Biochemist: The site on Rpo11, a subunit of DNA-directed RNA polymerase, is mostly helical and mixes exposed hydrophobic side chains with polar and charged ones. How does a binder cover the greasy parts without stranding polar groups away from water?

The target is: MKLTVVEETKTKMVFSIEGETHTFCNLLKEEIRNVKGVEISVYKIDHPLVGVPKFQVETKGVEPRKAVKEALKSIQKMSKDFAKQAAKL

The starting minibinder, 86 residues long, is: SQEDIFQELAKDFGDFLKENLPSDAILSSHEALKVIEEFVKTKKAQKKIKKLTKKAYKKFKKYALIFLLMNYSPEMKKFEDSIVNN

Modelled complex:
């Protein structure tokens, strides 16, 4: 998985994530949208076989890069919390 | 309580994985969804799902999916490592 930042300002970030599908992209999109200050969180995959998912995040009162990092930390915490409940693995 | 039922369902899911998924398995996102679908179809899971609110059931599926991706997808492992490096 390779993350490439295409555009970044104080209120907007466009980045691509190689090697991911709609399943993960939908998850990440929704978790980014849940971060305080995120106004727009969308993604697009232009070509179904070779297309690279491209995300656009727009924010107010928080930097987009920080919002994406917070979403990723939240995803990681969900996995750890669930693992404790499924402890017999 | 809803939380108690959720925890019991998660334990059942863990048991299901031990019986049905090799510990060294590698799952695509599609395969992870299929594993969850097979689990929720079981009578044991259905008994507890009936007792969950719609919101709690949706949360279970979301958390189960995240768990499978983080533990059985090599792409997610590389992505997690990228976050740690900041």
């Amino acid at each position: 998985m390779k993350l490439t930042v295409v555009e970044e300002t104080k209120t907007k970030m466009v980045f691509s994530i190689e090697g991911e599908t709609h399943t993960f992209c939908n998850l990440l999109k929704e978790e980014i949208r849940n971060v305080k200050g995120v106004e727009i969180s969308v993604y697009k995959i232009d070509h179904p076989l070779v297309g690279v998912p491209k995300f656009q995040v727009e924010t107010k009162g928080v930097e987009p890069r920080k919002a994406v990092k917070e979403a990723l930390k939240s995803i990681q915490k969900m996995s750890k919390d669930f693992a404790k409940q499924a402890a017999k693995l | 309580s809803q939380e108690d039922i959720f925890q019991e369902l998660a334990k059942d899911f863990g048991d299901f994985l031990k019986e049905n998924l090799p510990s060294d398995a590698i799952l695509s996102s599609h395969e992870a969804l299929k594993v969850i679908e097979e689990f929720v179809k079981t009578k044991k899971a259905q008994k507890k799902i009936k007792k969950l609110t719609k919101k709690a059931y949706k949360k279970f599926k979301k958390y189960a999916l995240i768990f499978l991706l983080m533990n059985y997808s090599p792409e997610m492992k590389k992505f997690e490592d990228s976050i740690v490096n900041n």

Structural biologist: We can compare each variant with its parent, the best design up to that point. All structures and binding changes here are computed, not measured in the lab.

Biochemist: Would the binder's F67R variant be a stronger or a weaker candidate?

Structural biologist: Weaker, by prediction. Phe67, on binder helix 4, rests against target Phe82, Ala83 and Leu89. The arginine variant cannot be placed reliably, so its contacts are unknown, but a charge probably suits that nonpolar patch poorly.

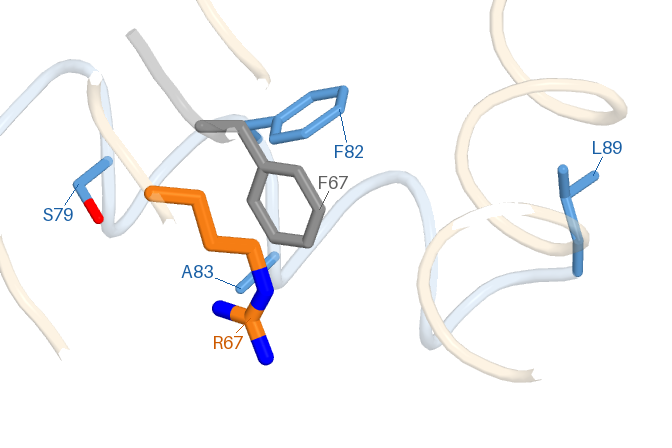
F67R near target Phe82, Ala83 and Leu89, with the old side chain gray, the new one orange and target residues blue. Here and below, any dashes link polar atoms that lie close in one sampled model; the text counts only contacts that most of the models share.

Biochemist: Classify F67R/F79H: is binding increased, decreased or unchanged?

Structural biologist: Greatly decreased in the model, again without a dependable pose. Phe79, on binder helix 5, normally nestles among target Met1, Leu3, Ile17, Phe24 and Leu72. The loss exceeds that of F67R alone, suggesting that polar histidine is a poor match for this hydrophobic cluster.

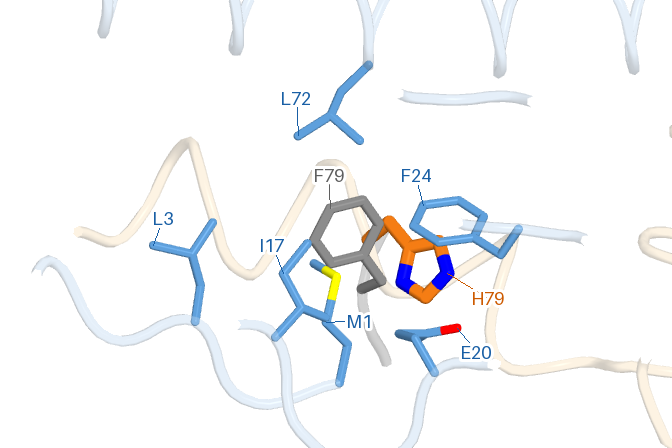
F79H among target Met1, Leu3, Ile17, Phe24 and Leu72.

Biochemist: Rate I83M: helps, hurts or neutral?

Structural biologist: Neutral, as predicted. Ile83 on binder helix 5 touches target Leu72. The longer methionine also reaches target Leu3 and Val68, to no evident benefit.

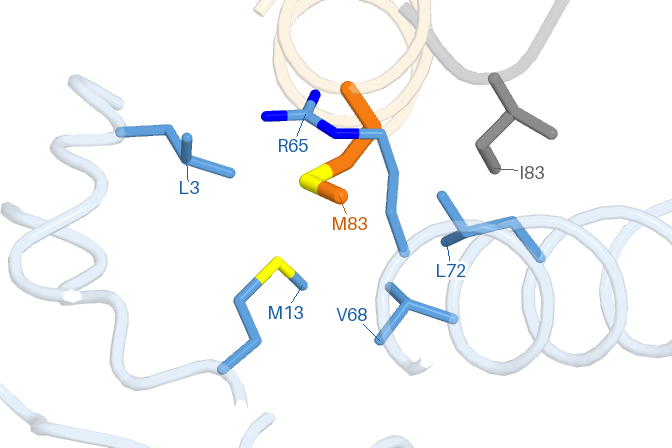
I83M near target Leu3, Val68 and Leu72, with the old binder overlaid on the new pose.

Biochemist: Would F6N make a stronger or a weaker candidate?

Structural biologist: Neither; it models as equivalent. Phe6 on binder helix 1 leans on target Gln85. Asparagine gives up that contact, which apparently contributes little here.

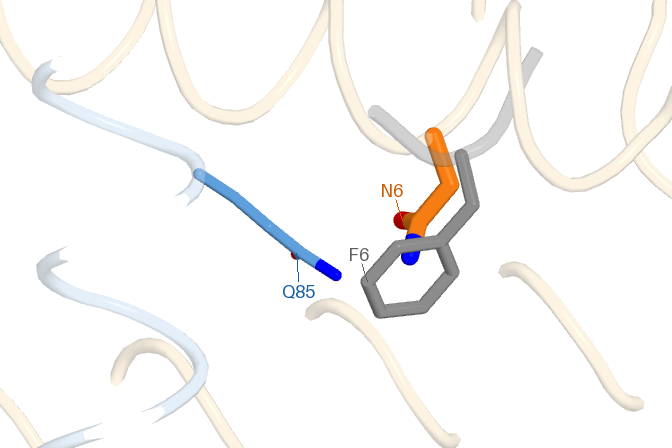
F6N beside target Gln85.

Biochemist: How would you classify the effect of N71T?

Structural biologist: Predicted binding is unchanged. Asn71 on binder helix 4 only grazes target Ser79, and threonine has no lasting contact, so little seems at stake.

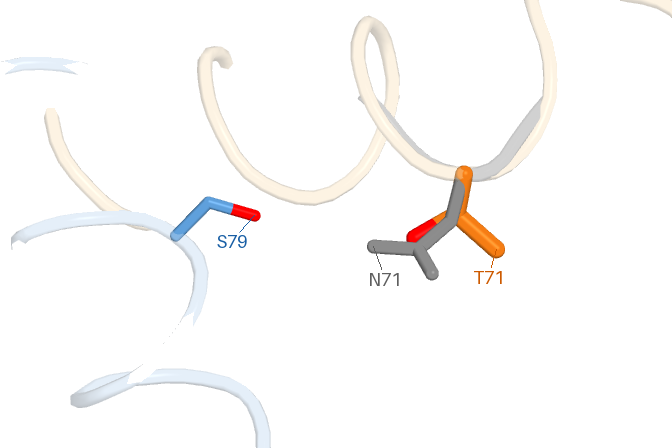
N71T beside target Ser79.

Biochemist: Does M76F help, hurt or neither?

Structural biologist: It is computed to be neutral. Met76 on binder helix 5 meets target Phe24. Phenylalanine keeps that and adds target Ile75, while binder Ser82 and Ile83 reach target Leu3 and Val68. The wider coverage brings no clear advantage.

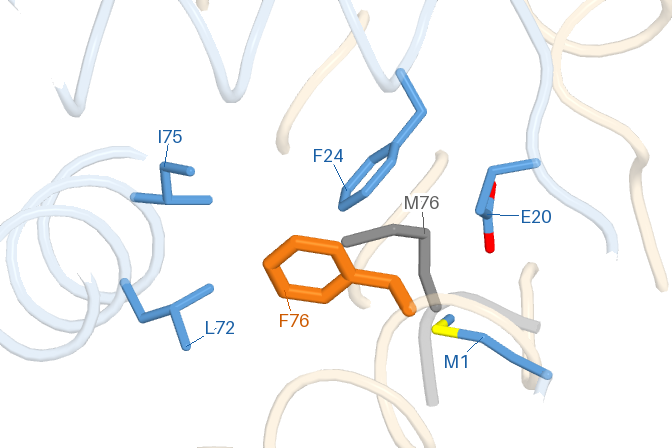
M76F near target Phe24 and Ile75.

Biochemist: Is K11L stronger or weaker?

Structural biologist: Neither, the prediction says. Lys11 on binder helix 1 brushes target Gln85. Leucine skims target Gln85, Ala86 and Ala87, probably burying too little surface to matter. The starting design remains the parent.

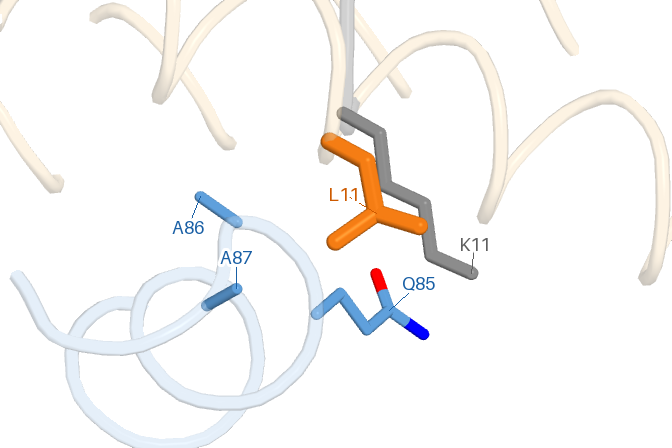
K11L near target Gln85, Ala86 and Ala87.

Biochemist: Is binding increased, decreased or unchanged with I66A?

Structural biologist: Predicted binding is greatly increased, and this becomes the parent. Ile66 on binder helix 4 contacts target Leu27, Ile75, Met78 and Ser79. Alanine keeps only Met78, while binder Ser82 and Ile83 gain target Leu3 and Val68. My inference is that isoleucine crowds this spot, and a methyl group lets the helices settle together.

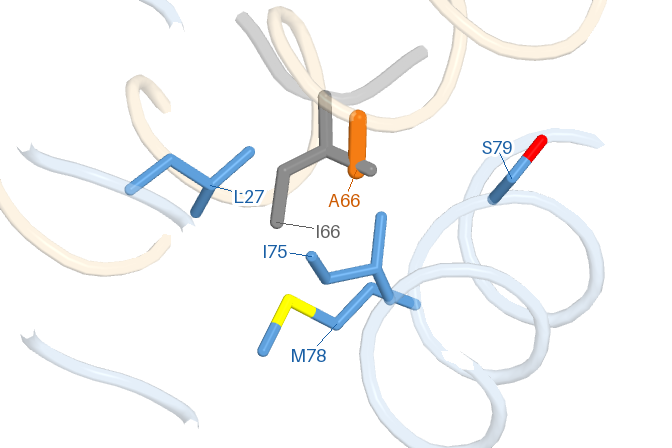
I66A facing target Leu27, Ile75, Met78 and Ser79.

Biochemist: How do you rate L33V?

Structural biologist: Neutral in the model. On binder helix 2, valine sits against target Thr23, which leucine only grazes in this parent. Binder Ser29 loses its own contact with that threonine, so the changes may cancel.

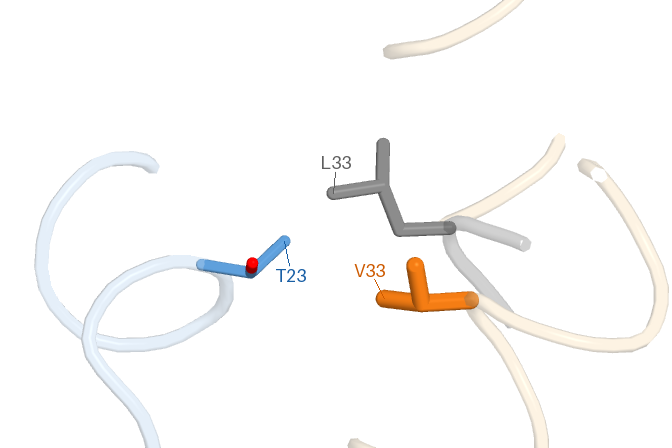
L33V beside target Thr23.

Biochemist: Would D4L/M76I be a stronger or a weaker candidate?

Structural biologist: Stronger, by prediction, and both replacements carry forward. Position 4 on binder helix 1 has no persistent target contact either way. Binder Ile76 keeps target Phe24 and adds Met1 and Glu20, and binder Asn86 gains a backbone hydrogen bond to target Lys69. Some packing on target Ile75, Leu3 and Val68 disappears. Branched isoleucine may fit better, but neither replacement appears alone, so credit belongs to the pair.

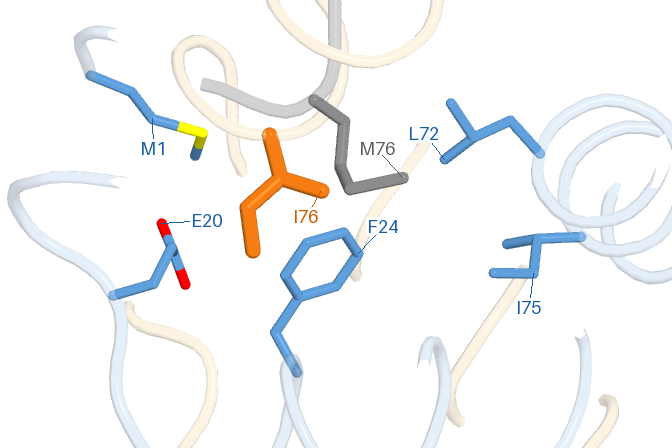
M76I near target Met1, Glu20 and Phe24.

Biochemist: Classify the effect of H30D on binding.

Structural biologist: Increased in the model, making this the parent. His30 on binder helix 2 scarcely reaches target Thr23, whereas aspartate hydrogen-bonds to both Thr21 and Thr23. Binder Ser29 shifts its hydrogen bond from target Thr21 to the Phe24 backbone, and binder Leu65 gains target Leu27. Carboxylates pair well with hydroxyls, though the surrounding adjustments may matter too.

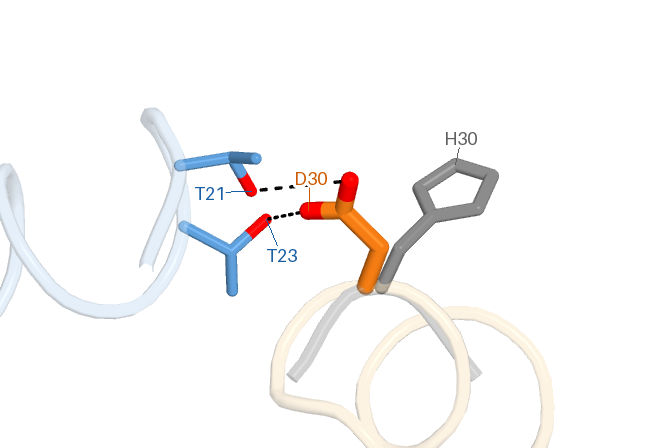
H30D facing target Thr21 and Thr23.

Biochemist: Rate A66L: helps, hurts or neutral?

Structural biologist: It is predicted to hurt badly. Leucine reaches target Leu27 and Ile75 besides Met78, but binder Leu33, Lys62 and Tyr63 lose target Thr23, Leu27 and Asp81, respectively. As with isoleucine, bulk here seems to wedge the surfaces apart.

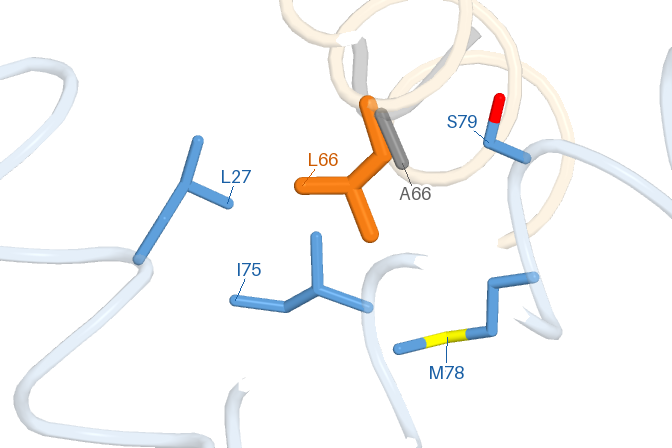
A66L facing target Leu27, Ile75 and Met78.

Biochemist: Is F6N/D30L a stronger or a weaker candidate?

Structural biologist: Weaker, the model suggests. Binder Asn6 lets go of target Gln85, and binder Leu30 cannot supply aspartate's hydrogen bonds to the threonines. Binder Ser29 switches back from the target's Phe24 backbone to Thr21. F6N was neutral in an earlier parent, which casts suspicion on D30L without isolating it.

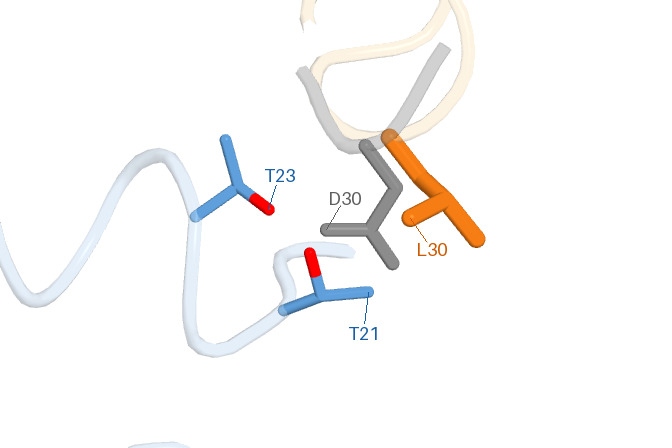
D30L facing target Thr21 and Thr23.

Biochemist: Does L69W leave binding increased, decreased or unchanged?

Structural biologist: Sharply decreased, by prediction. Leu69 on binder helix 4 lies against target Phe24, and tryptophan adds Leu27. Other contacts appear too, but binder Ile76 loses target Glu20 and binder Val84 loses target Leu72. The large indole probably disturbs the seating of helix 5.

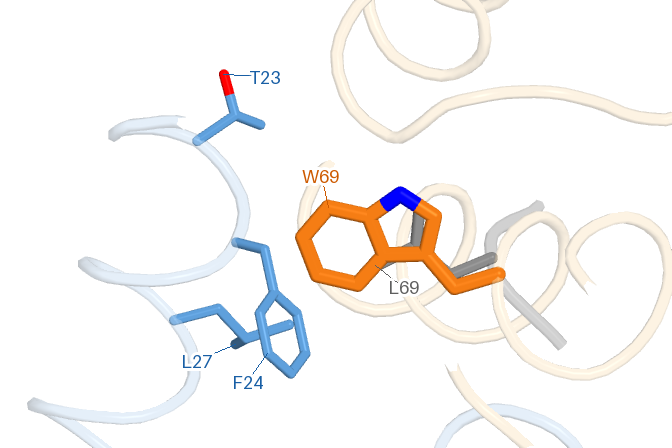
L69W near target Thr23, Phe24 and Leu27.

Biochemist: What is your rating for V35I?

Structural biologist: Neutral, as computed. Neither side chain at this position on binder helix 2 engages the target consistently.

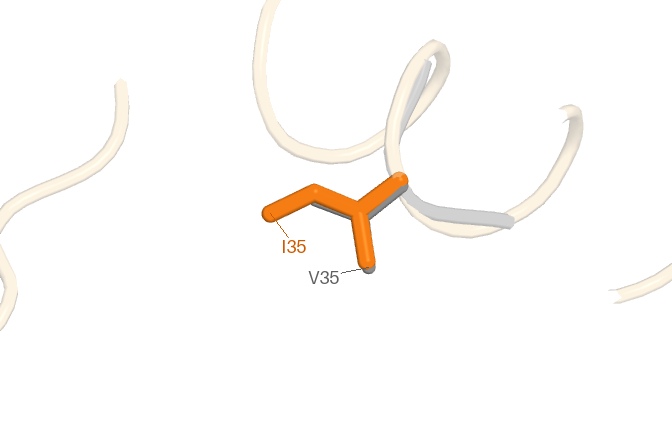
V35I, with no target residue close enough to draw.

Biochemist: Would F67I be stronger or weaker?

Structural biologist: It is expected to be weaker. Isoleucine retains target Phe82 and Ala83 and adds Ser79, while binder Asn71 loses a hydrogen bond to that serine. With arginine also unfavorable, I infer that the flat aromatic ring matters beyond simple hydrophobicity.

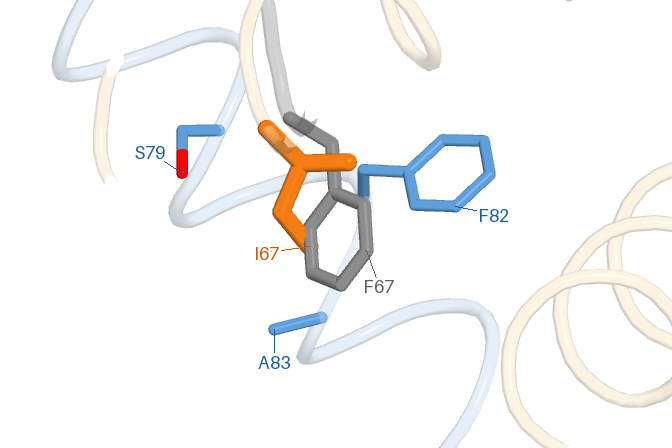
F67I near target Ser79, Phe82 and Ala83.

Biochemist: How would you classify E80I?

Structural biologist: Modelled binding is increased, so it joins the parent. Glu80 on binder helix 5 lies against target Leu72 and Ile75, while isoleucine contacts Leu72 and Gln76. Binder Ser29 gains a backbone hydrogen bond to target Glu20, and binder Ala66 and Val84 reach target Ser79 and Gln76. Isoleucine plausibly avoids the cost of stripping water from a carboxylate beside nonpolar residues.

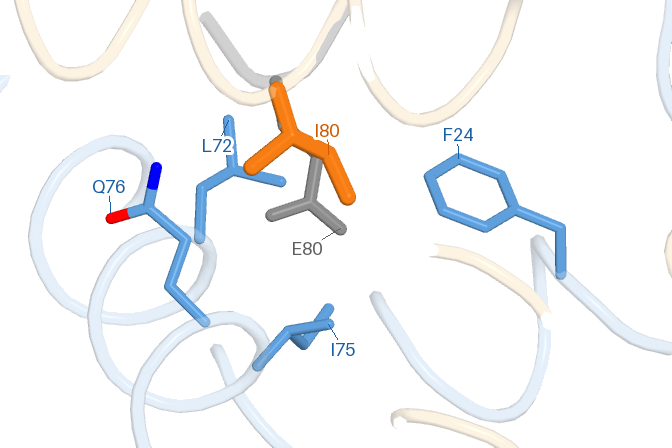
E80I near target Leu72, Ile75 and Gln76.

Biochemist: Rate D30L alone on this parent: helps, hurts or neutral?

Structural biologist: Neutral in the prediction, so aspartate stays. The hydrogen bonds to target Thr21 and Thr23 vanish, and leucine merely brushes Thr23. Those bonds therefore seem dispensable here. The contacts don't explain the difference from F6N/D30L, where both the parent and position 6 differ.

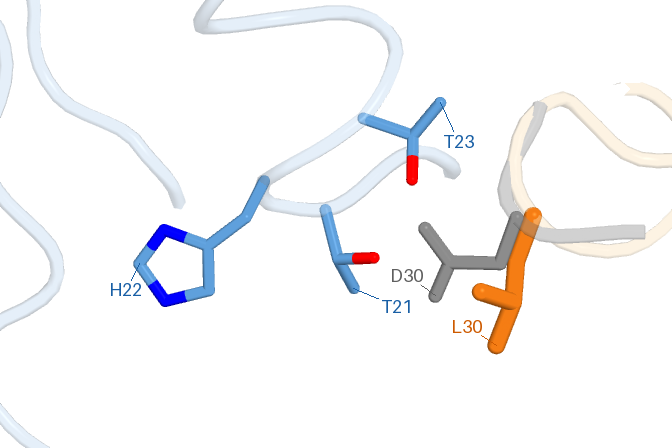
D30L near target Thr21, His22 and Thr23.

Biochemist: Would A10V be a stronger or a weaker candidate?

Structural biologist: Neither; it is predicted to be equivalent. On binder helix 1, either residue touches target Phe82, Gln85 and Ala86. The extra bulk seems tolerated, although binder Ala66 loses target Ser79.

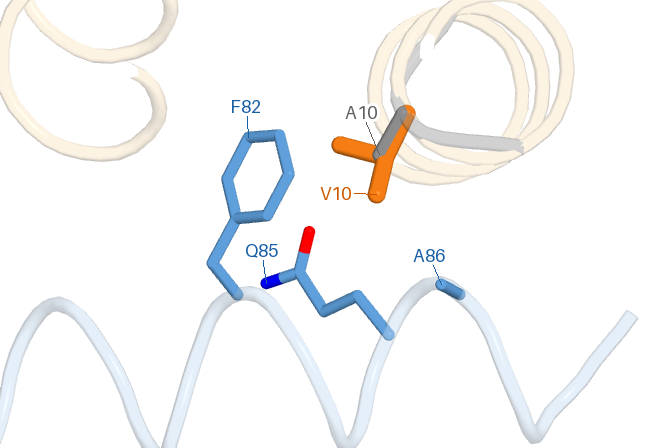
A10V near target Phe82, Gln85 and Ala86.

Biochemist: Which design comes out best overall?

Structural biologist: The one carrying D4L/H30D/I66A/M76I/E80I. It is predicted to bind far better than the start, with a confidently modelled interface.

Its sequence is: SQELIFQELAKDFGDFLKENLPSDAILSSDEALKVIEEFVKTKKAQKKIKKLTKKAYKKFKKYALAFLLMNYSPEIKKFIDSIVNN

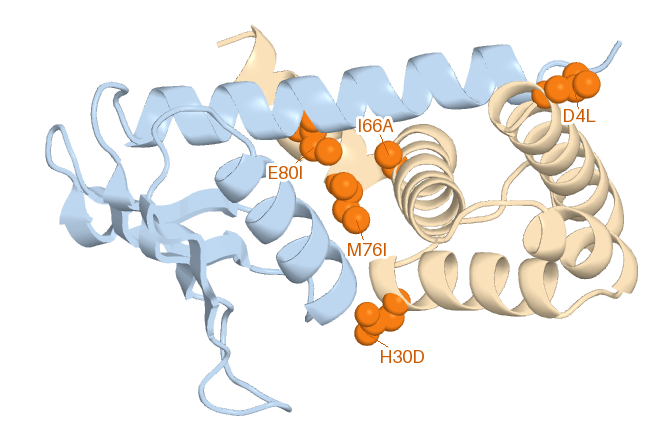
The whole final complex, with the target pale blue, the binder pale orange and side chains that differ from the start as orange spheres.

Biochemist: So what does this target want from a binder?

Structural biologist: The predictions favor two aromatic anchors: binder Phe67 against target Phe82 and Ala83, and binder Phe79 in the cluster around target Phe24 and Leu72, though the evidence for Phe79 comes from a double replacement. Alongside them, they favor tiny alanine at binder position 66, facing target Met78, and leucine over tryptophan at 69.

On binder helix 5, isoleucine is preferred to glutamate at 80, and Ile76 is supported together with Leu4. Binder Asp30 is preferred to histidine beside target Thr21 and Thr23, although leucine does about as well in the best design.

The predictions argue against charged or polar anchors and against bulk at binder positions 66 and 69. They favor side chains that fit the available space, even when a larger one would touch more of the target.